Side-chain substitutions in a nanobody designed against a T5 Orf172 domain protein

The target is a bacteriophage T5 Orf172 DNA-binding domain-containing protein, of which the sequence here may be a single domain. The site is a largely helical surface running from Val94 to Phe107, together with a second stretch from Tyr126 to Glu133. All structures and effects on binding described here are a prediction model's estimates, and none has been measured.

Target sequence: MNRREERKRIDELRRNHRGSVKDILTDPAYPPDDPHNIPGVYFIVQYADWVNGGKPYQVKIGKSDDPRRRLADLQTGNPAELDLAHVIYAPDSVRRHALETDLQHSFRHLHVVREWFSWCDELSDYISTSCREQCWERWYL

Starting nanobody sequence: QVQLQESGGGLVQAGGSLRLSCAVSGIDFDSVSIYWYRQAPGKQRELVAIIALNGETFYADSAKGRFTISRDNTKNTVYLQMDNLKPEDTAVYYCNAVKRLPEYWGQGTQVTVSS

A model of the two together, with the target as the first chain:
């Protein structure tokens, strides 16, 4: 978001792994040109155009080894428009499951039904920050 | 300032047990999940166990049935009980605290298992 937040994130990465963050960037399942074509915990948004002026209404927090296929599957059964807003990288099933558990727990105050949560500024800000930090590592390290 | 301090490592014979501790300060202990990783010389760091925010536990295949992760909120500490230790468990063990983002890491504690 702002310069201070970017610098703090860079300093944290350097503190953990002086000279490289190879654990994430050397994984062939984490391609730099499509940040949503990676295994992980996804945020799939549902739109209600004439209710929210084209803003998302709800978001599904789930896990998949192929989030783009998961989106296509969900879209087939849903008359509302869906979009894949973000994927947090989690290369193995154990970490995907734990991360999904933590995110659903953290946002439980926004829970609506099953794995769907209310869209709001808190979730929007989290997704934006997470995307920036994950993409930043990819592009600058 | 967030700090993570691992302890409880050392030398133990094969078949023995050790209990590692990860003491957490400088952050709300209830707001973080704790991951244990290990790294043997010349190998990549690997996941061992996770205790999630809601208390659920997850284990790598190498740890299932032998290791138990737990937390004590009164001491702001997470434990890794390691039973039936094998020479291949020899590594530096690290704890990592995750609060959505960013992550926080300890310096590690050495575990050596002799035959």
């Amino acid at each position: 978001m702002n310069r201070r937040e970017e610098r703090k994130r860079i300093d944290e990465l350097r503190r953990n792994h002086r000279g490289s963050v190879k654990d994430i960037l050397t994984d062939p399942a984490y391609p730099p040109d499509d940040p949503h074509n990676i295994p992980g915990v996804y945020f799939i948004v549902q739109y209600a155009d004439w209710v929210n002026g084209g803003k998302p209404y709800q978001v599904k927090i789930g896990k998949s080894d192929d989030p783009r296929r998961r989106l296509a599957d969900l879209q087939t059964g849903n008359p509302a428009e869906l979009d894949l807003a973000h994927v947090i990288y989690a290369p193995d099933s154990v970490r995907r499951h734990a991360l999904e558990t933590d995110l659903q727990h953290s946002f439980r105050h926004l829970h609506v039904v099953r794995e769907w949560f209310s869209w709001c500024d808190e979730l929007s800000d989290y997704i934006s920050t997470s995307c920036r930090e994950q993409c930043w590592e990819r592009w600058y390290l | 300032q967030v700090q993570l301090q691992e302890s409880g490592g050392g030398l133990v014979q094969a078949g023995g047990s050790l209990r590692l501790s990860c003491a957490v300060s400088g952050i709300d202990f209830d707001s973080v999940s704790i991951y244990w990783y290990r790294q043997a010389p010349g190998k990549q760091r690997e996941l061992v166990a996770i205790i999630a925010l809601n208390g659920e536990t997850f284990y790598a295949d190498s740890a299932k049935g032998r290791f138990t992760i737990s937390r004590d909120n009164t001491k702001n500490t997470v434990y890794l009980q390691m039973d039936n230790l094998k020479p291949e468990d020899t590594a530096v063990y690290y704890c990592n605290a995750v609060k959505r983002l960013p992550e926080y890491w300890g310096q590690g504690t050495q575990v050596t298992v002799s035959s």

Residues are numbered sequentially along each chain, not by an antibody scheme. In the starting complex, the nanobody's Tyr35, Leu47, Ile50 and Phe58 cover the target's Val94, Arg95, His97 and Ala98. The binder's Ser33 and the backbone of its Leu53 hydrogen-bond to target Asp102, while Leu53 and Asn54 lie against target His105. In CDR3, Arg100 rests on the target's Phe107 and Tyr126, and Leu101 on its Ser130 and Glu133. Each variant is made from, and compared with, the best design so far, called the template. Substituted residues always belong to the nanobody.

Variant 1. Glutamate in place of Ile50 and histidine in place of Leu53, both in CDR2, make the nanobody far less likely to bind, by the model. In the template, Ile50 sits against the target's Val94, Arg95 and Ala98, and Leu53 against its Asp102 and His105. The variant cannot be placed with confidence, so its contacts are unknown. Burying a carboxylate on a mostly nonpolar patch is plausibly costly, although the histidine may share the blame. The template is unchanged.

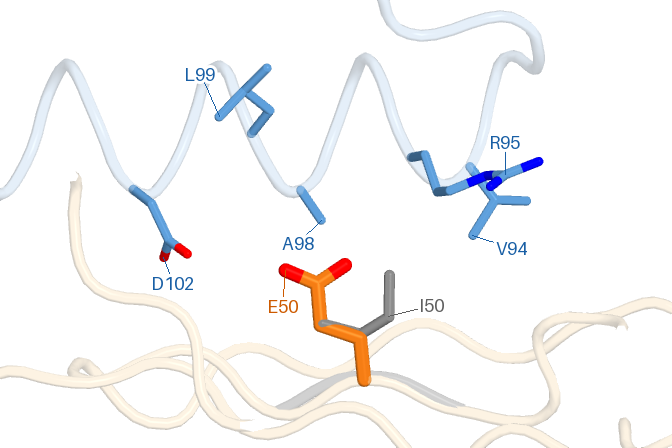
Glutamate in place of Ile50, overlaid on the template's pose near target Val94, Arg95 and Ala98, with the old side chain gray, the new one orange and target residues blue. Here and below, any dashes link polar atoms that lie close in one sampled model; some don't hold up in repeat predictions, and the text doesn't count them.

Variant 2. With tyrosine in place of Ile50 and asparagine in place of Glu56, the model rates binding much less likely. Glu56, in CDR2, only grazes target Thr101, whereas Ile50 lies directly against the helix. No reliable pose emerges. A large ring may not fit the space that isoleucine fills, but the pair does not separate that effect from the loss of the Glu56 charge. Neither substitution is kept.

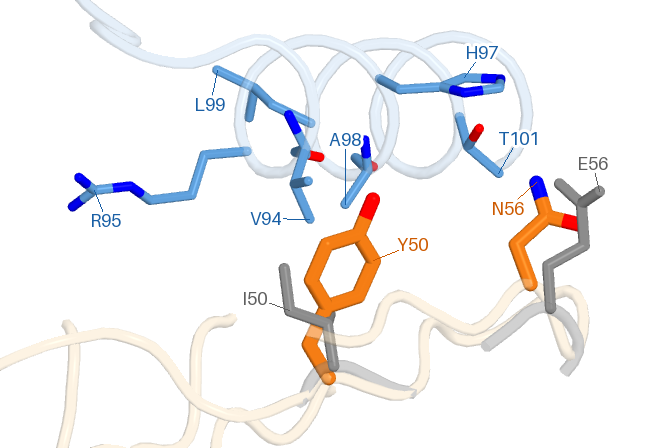
Tyrosine in place of Ile50 and asparagine in place of Glu56, overlaid on the template's pose near target Val94, Arg95, Ala98 and Thr101.

Variant 3. Tyrosine in place of Ser33 in CDR1, with serine in place of Ala52 in CDR2, is predicted to be far less likely to bind. Ser33 hydrogen-bonds to target Asp102 in the template, and Ala52 sits at the fringe of Thr101 and Asp102. The variant's position on the target is uncertain. Tyrosine retains a hydroxyl but carries it much farther from the backbone, probably too far to reproduce the serine's bond. The template stands.

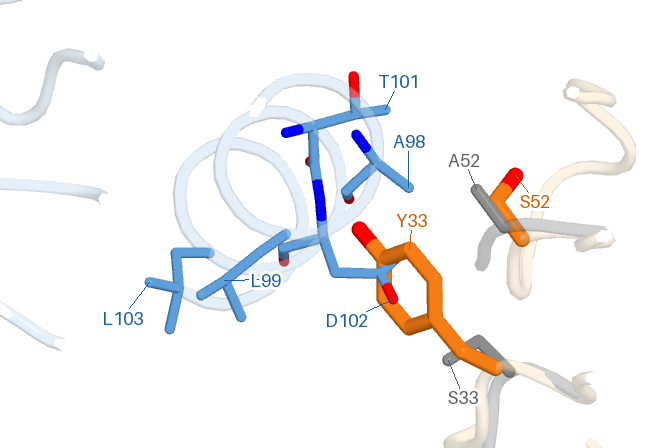
Tyrosine in place of Ser33 and serine in place of Ala52, overlaid on the template's pose near target Ala98, Thr101 and Asp102.

Variant 4. Serine in place of Phe58 and glutamate in place of Tyr59, both in CDR2, sharply lower the modelled likelihood of binding. Phe58 covers the target's His97 and Ala98, while Tyr59 just reaches its Val94. The model settles on no dependable arrangement for the variant. Serine would leave most of that covered surface exposed, which may account for the loss, though the added charge could also contribute. Both are discarded.

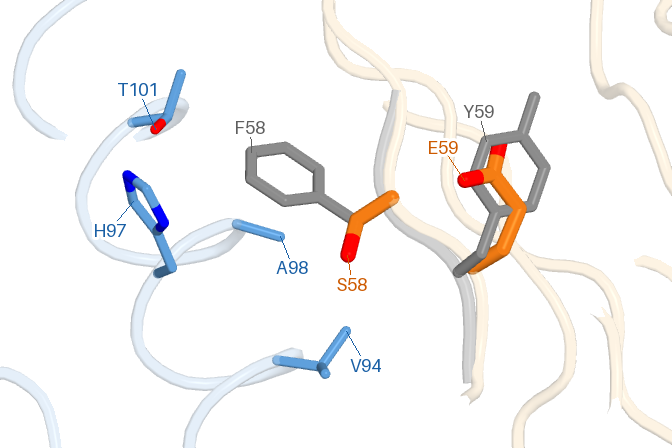
Serine in place of Phe58 and glutamate in place of Tyr59, overlaid on the template's pose near target Val94, His97 and Ala98.

Variant 5. Leucine in place of Phe58 and phenylalanine in place of Tyr59 leave the nanobody less likely to bind, by the model. Both side chains are hydrophobic, one smaller than the ring that covered target His97 and Ala98, the other lacking only a hydroxyl. The pose is nevertheless uncertain, and no contact can be cited to explain the decline. The template is retained.

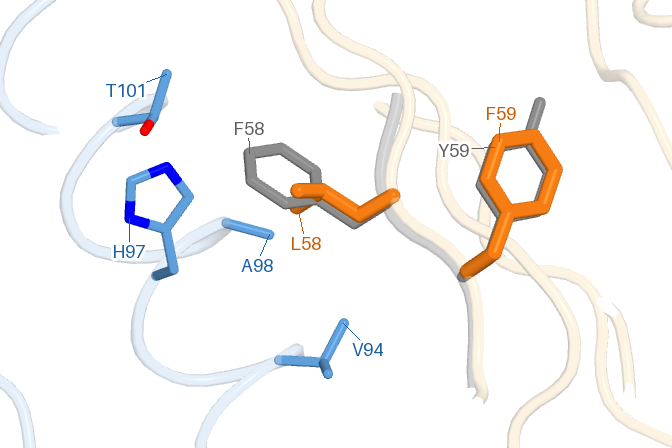
Leucine in place of Phe58 and phenylalanine in place of Tyr59, with target Val94, His97, Ala98 and Thr101.

Variant 6. Valine in place of Ala52 and valine in place of Leu101 give a design that the model finds more likely to bind. Where Ala52 hardly reached the target, Val52 presses against its Ala98 and Asp102. In CDR3, the shorter Val101 keeps contact with target Glu133 and gives up Ser130. Filling a small gap beside the helix is a reasonable explanation, but neither valine is tested alone. Both enter the template.

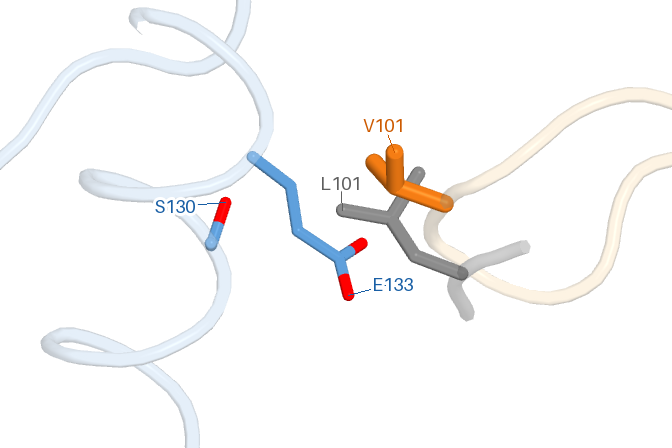
Valine in place of Leu101, with target Ser130 and Glu133.

Variant 7. With arginine in place of Tyr35 in CDR1 and phenylalanine in place of Asn54 in CDR2, predicted binding becomes far less likely. Tyr35 lies against target Arg95 in the template, and Asn54 against target His105. The variant yields no trustworthy pose. An arginine facing Arg95 would bring like charges together, and phenylalanine adds bulk beside His105; either could be responsible. Neither is carried forward.

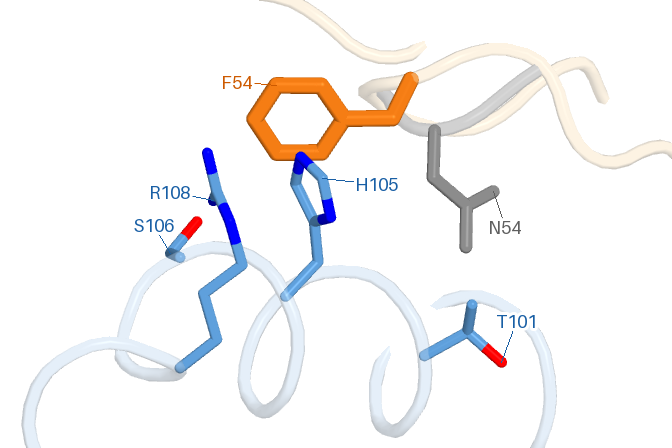
Phenylalanine in place of Asn54, overlaid on the template's pose near target Thr101, His105, Ser106 and Arg108.

Variant 8. Tryptophan in place of Phe58 and histidine in place of Pro102 in CDR3 leave the modelled likelihood of binding about the same. Trp58 meets target Val94 instead of His97 and Ala98. His102 hydrogen-bonds to target Glu133, whereas the proline had no lasting contact, and the binder's Glu103 forms a salt bridge with target Arg95. Meanwhile the binder's Ile50 loses Arg95 and its Val101 loses Glu133. Gains and losses appear to cancel, and the template stays.

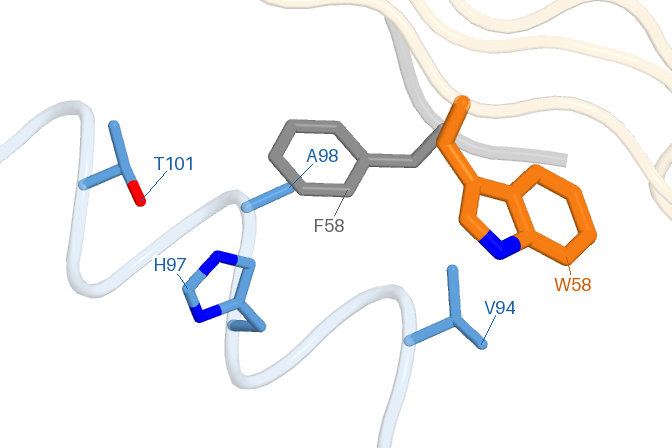
Tryptophan in place of Phe58, with target Val94, His97, Ala98 and Thr101.

Variant 9. Phenylalanine in place of Tyr59 and alanine in place of Val101 make binding neither more nor less likely, by the model. Phe59 skims target Val94 as the tyrosine did, and Ala101 retains only a faint contact with target Glu133. Neither the hydroxyl at 59 nor the valine's packing on Glu133 seems to matter much in this setting. The substitutions are not adopted.

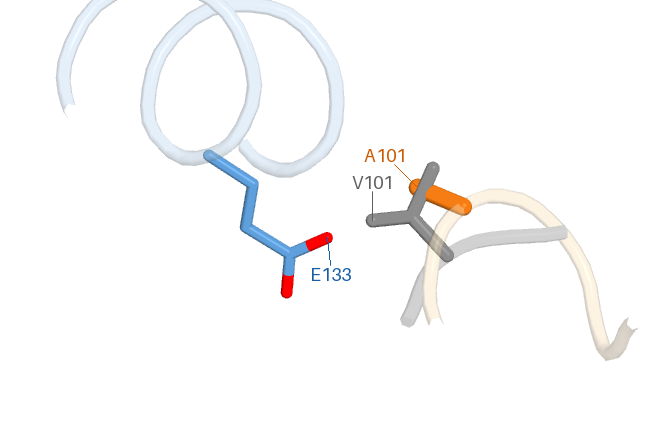
Alanine in place of Val101, with target Glu133.

Variant 10. Alanine in place of Ser33, with no other change, makes the nanobody far less likely to bind in the model. The substitution removes only the hydroxyl that bonds to target Asp102, yet the complex can no longer be predicted with confidence. Since alanine adds no bulk, crowding is an unlikely cause, and the result suggests that this hydrogen bond anchors the interface. Ser33 stays.

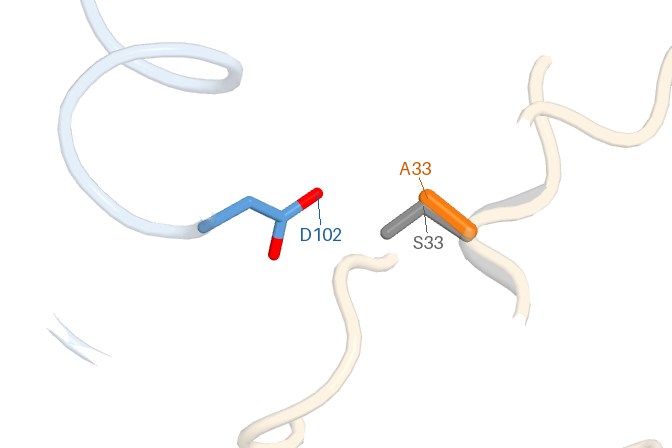
Alanine in place of Ser33, overlaid on the template's pose beside target Asp102.

Variant 11. The model judges a design with serine in place of Tyr35 and arginine in place of Pro102 less likely to bind. Ser35 makes no persistent contact where the tyrosine lay against target Arg95. Arg102 forms a salt bridge with target Glu133, and the binder's Val101 gains contact with target Tyr126. These additions apparently fail to repay the lost aromatic packing, although the arginine may carry a cost of its own. The template is kept.

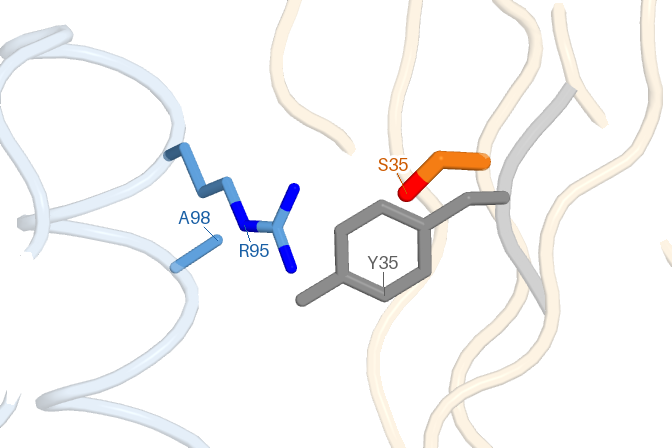
Serine in place of Tyr35, with target Arg95 and Ala98.

Variant 12. Glycine in place of Thr57 in CDR2 and leucine in place of Phe58 produce no clear change in the predicted likelihood of binding. Position 57 stays off the target, and Leu58 covers target His97 and Ala98 as the ring did. The binder's Glu56 gains a hydrogen bond to His97, but its Tyr37 loses one to target Arg95, and its Asn54 and Val101 lose their packing on His105 and Glu133, respectively. Position 58 thus need not be aromatic here. Leu58 and Phe59 are each tolerated with other partners on this template, so their poor showing together in variant 5 remains unexplained. The template does not change.

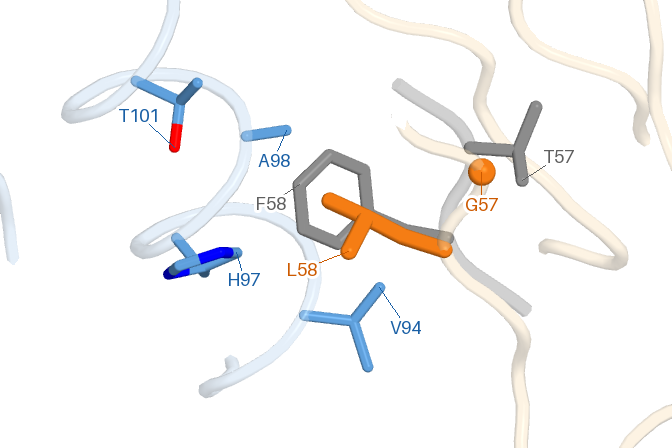
Leucine in place of Phe58 and glycine in place of Thr57, with target Val94, His97, Ala98 and Thr101.

Variant 13. Proline in place of Ser33 is, by the model, much less likely to bind. No convincing pose is found. Like alanine, proline offers no hydroxyl to target Asp102, and its ring may also distort the CDR1 backbone. This second single substitution supports the inference that the serine's hydrogen bond is needed, and the serine is retained.

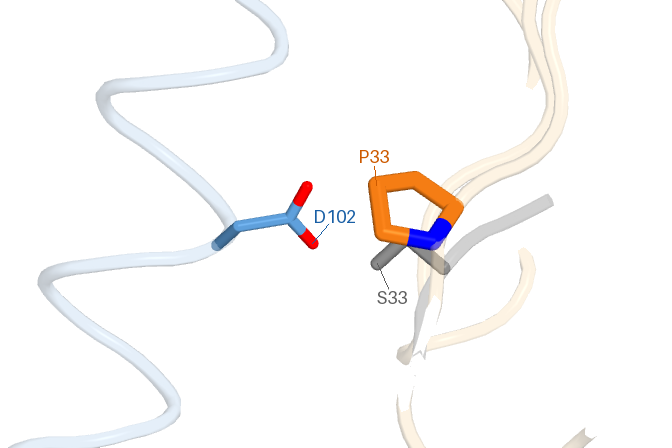
Proline in place of Ser33, overlaid on the template's pose beside target Asp102.

Variant 14. Valine in place of Ile34 in CDR1 and leucine in place of Arg100 in CDR3 raise the modelled likelihood of binding. Neither residue at 34 makes lasting contact with the target. Arg100 lay on the target's Phe107 and Tyr126; in a shifted pose, Leu100 meets its Leu103 and Tyr126, and the binder's Val101 also reaches Tyr126. This hydrophobic patch plausibly suits leucine better than a charged side chain, but an indirect contribution from Val34 cannot be excluded. The variant becomes the template.

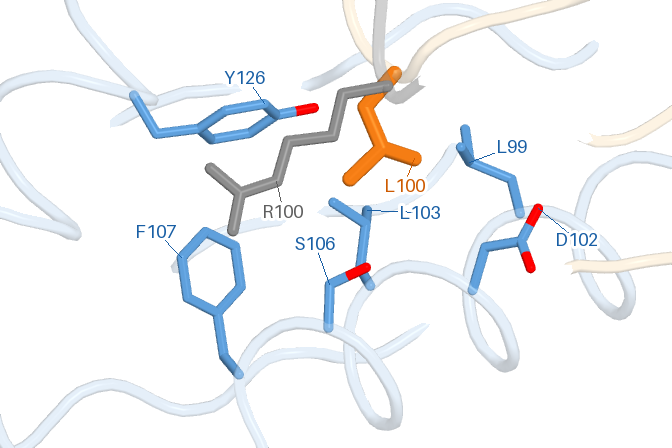
Leucine in place of Arg100, with target Leu99, Leu103, Phe107 and Tyr126.

Variant 15. Glycine in place of Pro102, on its own, makes the nanobody more likely to bind, by the model. The glycine only brushes target Arg18, so the benefit is probably indirect. The pose shifts, and the binder's Leu100 gains packing on target Ser106 and Phe107, along with a backbone hydrogen bond to Tyr126. Removing the proline's constraint may let CDR3 settle against this patch. Histidine and arginine at 102 brought no net gain, but they came with other substitutions and before Leu100 was present. Gly102 joins the template.

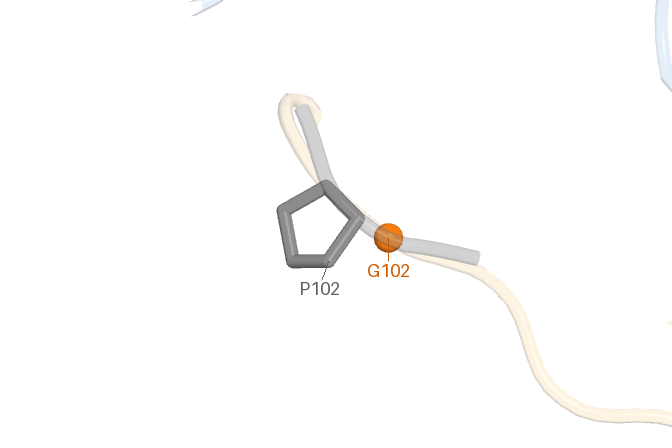
Glycine in place of Pro102, with no target residue near enough to be drawn.

Variant 16. With glycine in place of Ser33 and glutamine in place of Asn54, the design is far less likely to bind, according to the model. Gly33 has only marginal contact with target Asp102 and loses the hydrogen bond. Gln54 still lies against target His105 and now hydrogen-bonds to it. Elsewhere, the binder's Tyr37 bonds to target Arg95 and its Ile50 gains Val94, while its Leu47 loses Arg95. In light of variants 10 and 13, the missing hydroxyl is the likeliest cause, and the new bonds do not appear to compensate. Neither substitution is kept.

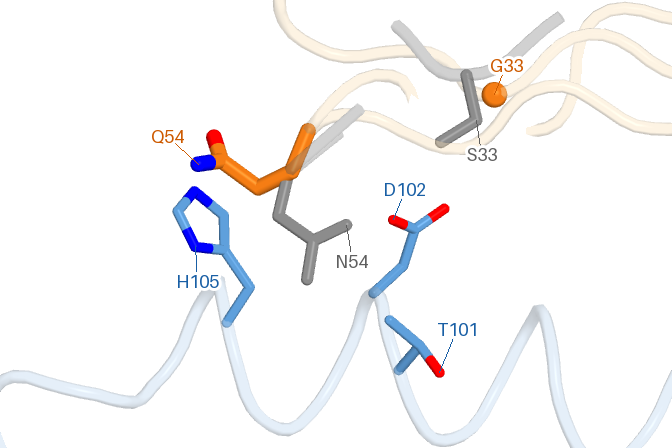
Glutamine in place of Asn54 and glycine in place of Ser33, with target Thr101, Asp102 and His105.

Variant 17. Glutamate in place of Ser33 and asparagine in place of Phe58 greatly reduce the predicted likelihood of binding. The model cannot position this variant reliably. Glutamate would set a negative charge beside target Asp102 where a hydrogen-bond donor had been, and asparagine would replace the nonpolar cover over target His97 and Ala98. Both are plausible liabilities, and their shares cannot be separated. The template is unchanged.

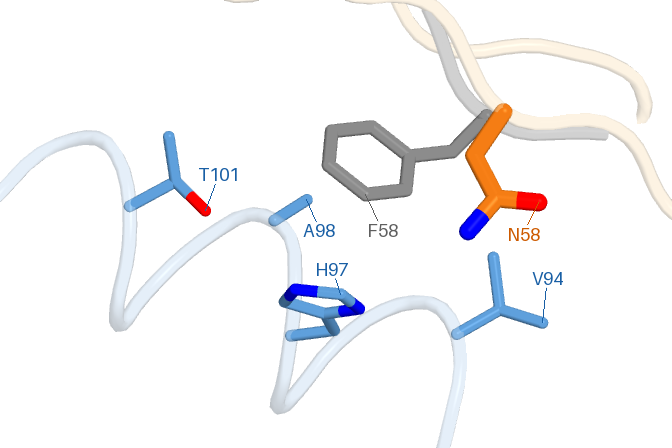
Asparagine in place of Phe58, overlaid on the template's pose near target Val94, His97, Ala98 and Thr101.

The best design overall is variant 15, which carries Val34, Val52, Leu100, Val101 and Gly102. By the model, it is far more likely to bind than the starting nanobody, and its interface is predicted with confidence. In that interface the binder's Val101 rests on target Tyr126 and Thr129, and its Glu103 forms a salt bridge with target Arg18.

Final nanobody sequence: QVQLQESGGGLVQAGGSLRLSCAVSGIDFDSVSVYWYRQAPGKQRELVAIIVLNGETFYADSAKGRFTISRDNTKNTVYLQMDNLKPEDTAVYYCNAVKLVGEYWGQGTQVTVSS

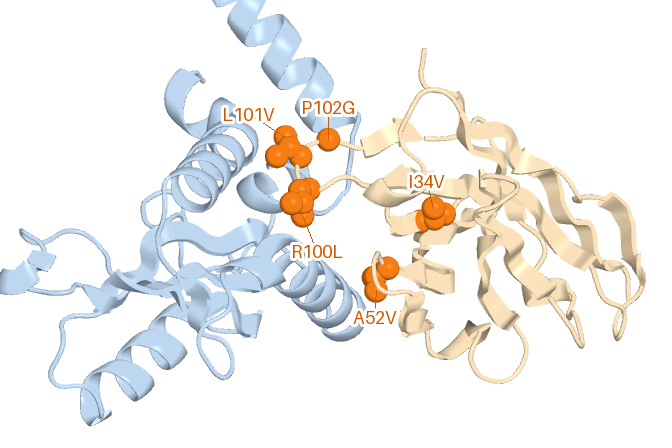
The whole final complex, with the target pale blue, the nanobody pale orange and the side chains that differ from the start shown as orange spheres.

Against this target, the predictions favor above all a serine at binder position 33, hydrogen-bonded to target Asp102; every variant that replaces it fares far worse. Around that anchor, the favored design has the Leu53 backbone bonded to the same aspartate, Val52 filling the space beside Ala98, and Leu53 and Asn54 against His105. The target surface from Val94 to Ala98 appears to want nonpolar cover, supplied by Leu47, Ile50 and Phe58, with leucine or tryptophan tolerated at 58 in some combinations. In CDR3, the predictions favor leucine at 100 on the target's Phe107 and Tyr126, a small hydrophobic residue at 101, and glycine at 102.

The predictions disfavor glutamate or tyrosine at 50, small polar residues at 58, and arginine or serine in place of Tyr35, although each was seen only alongside another substitution. New hydrogen bonds or salt bridges at the edge of the site bring no predicted net gain in the variants that also give up existing packing or the bond from Ser33 to Asp102.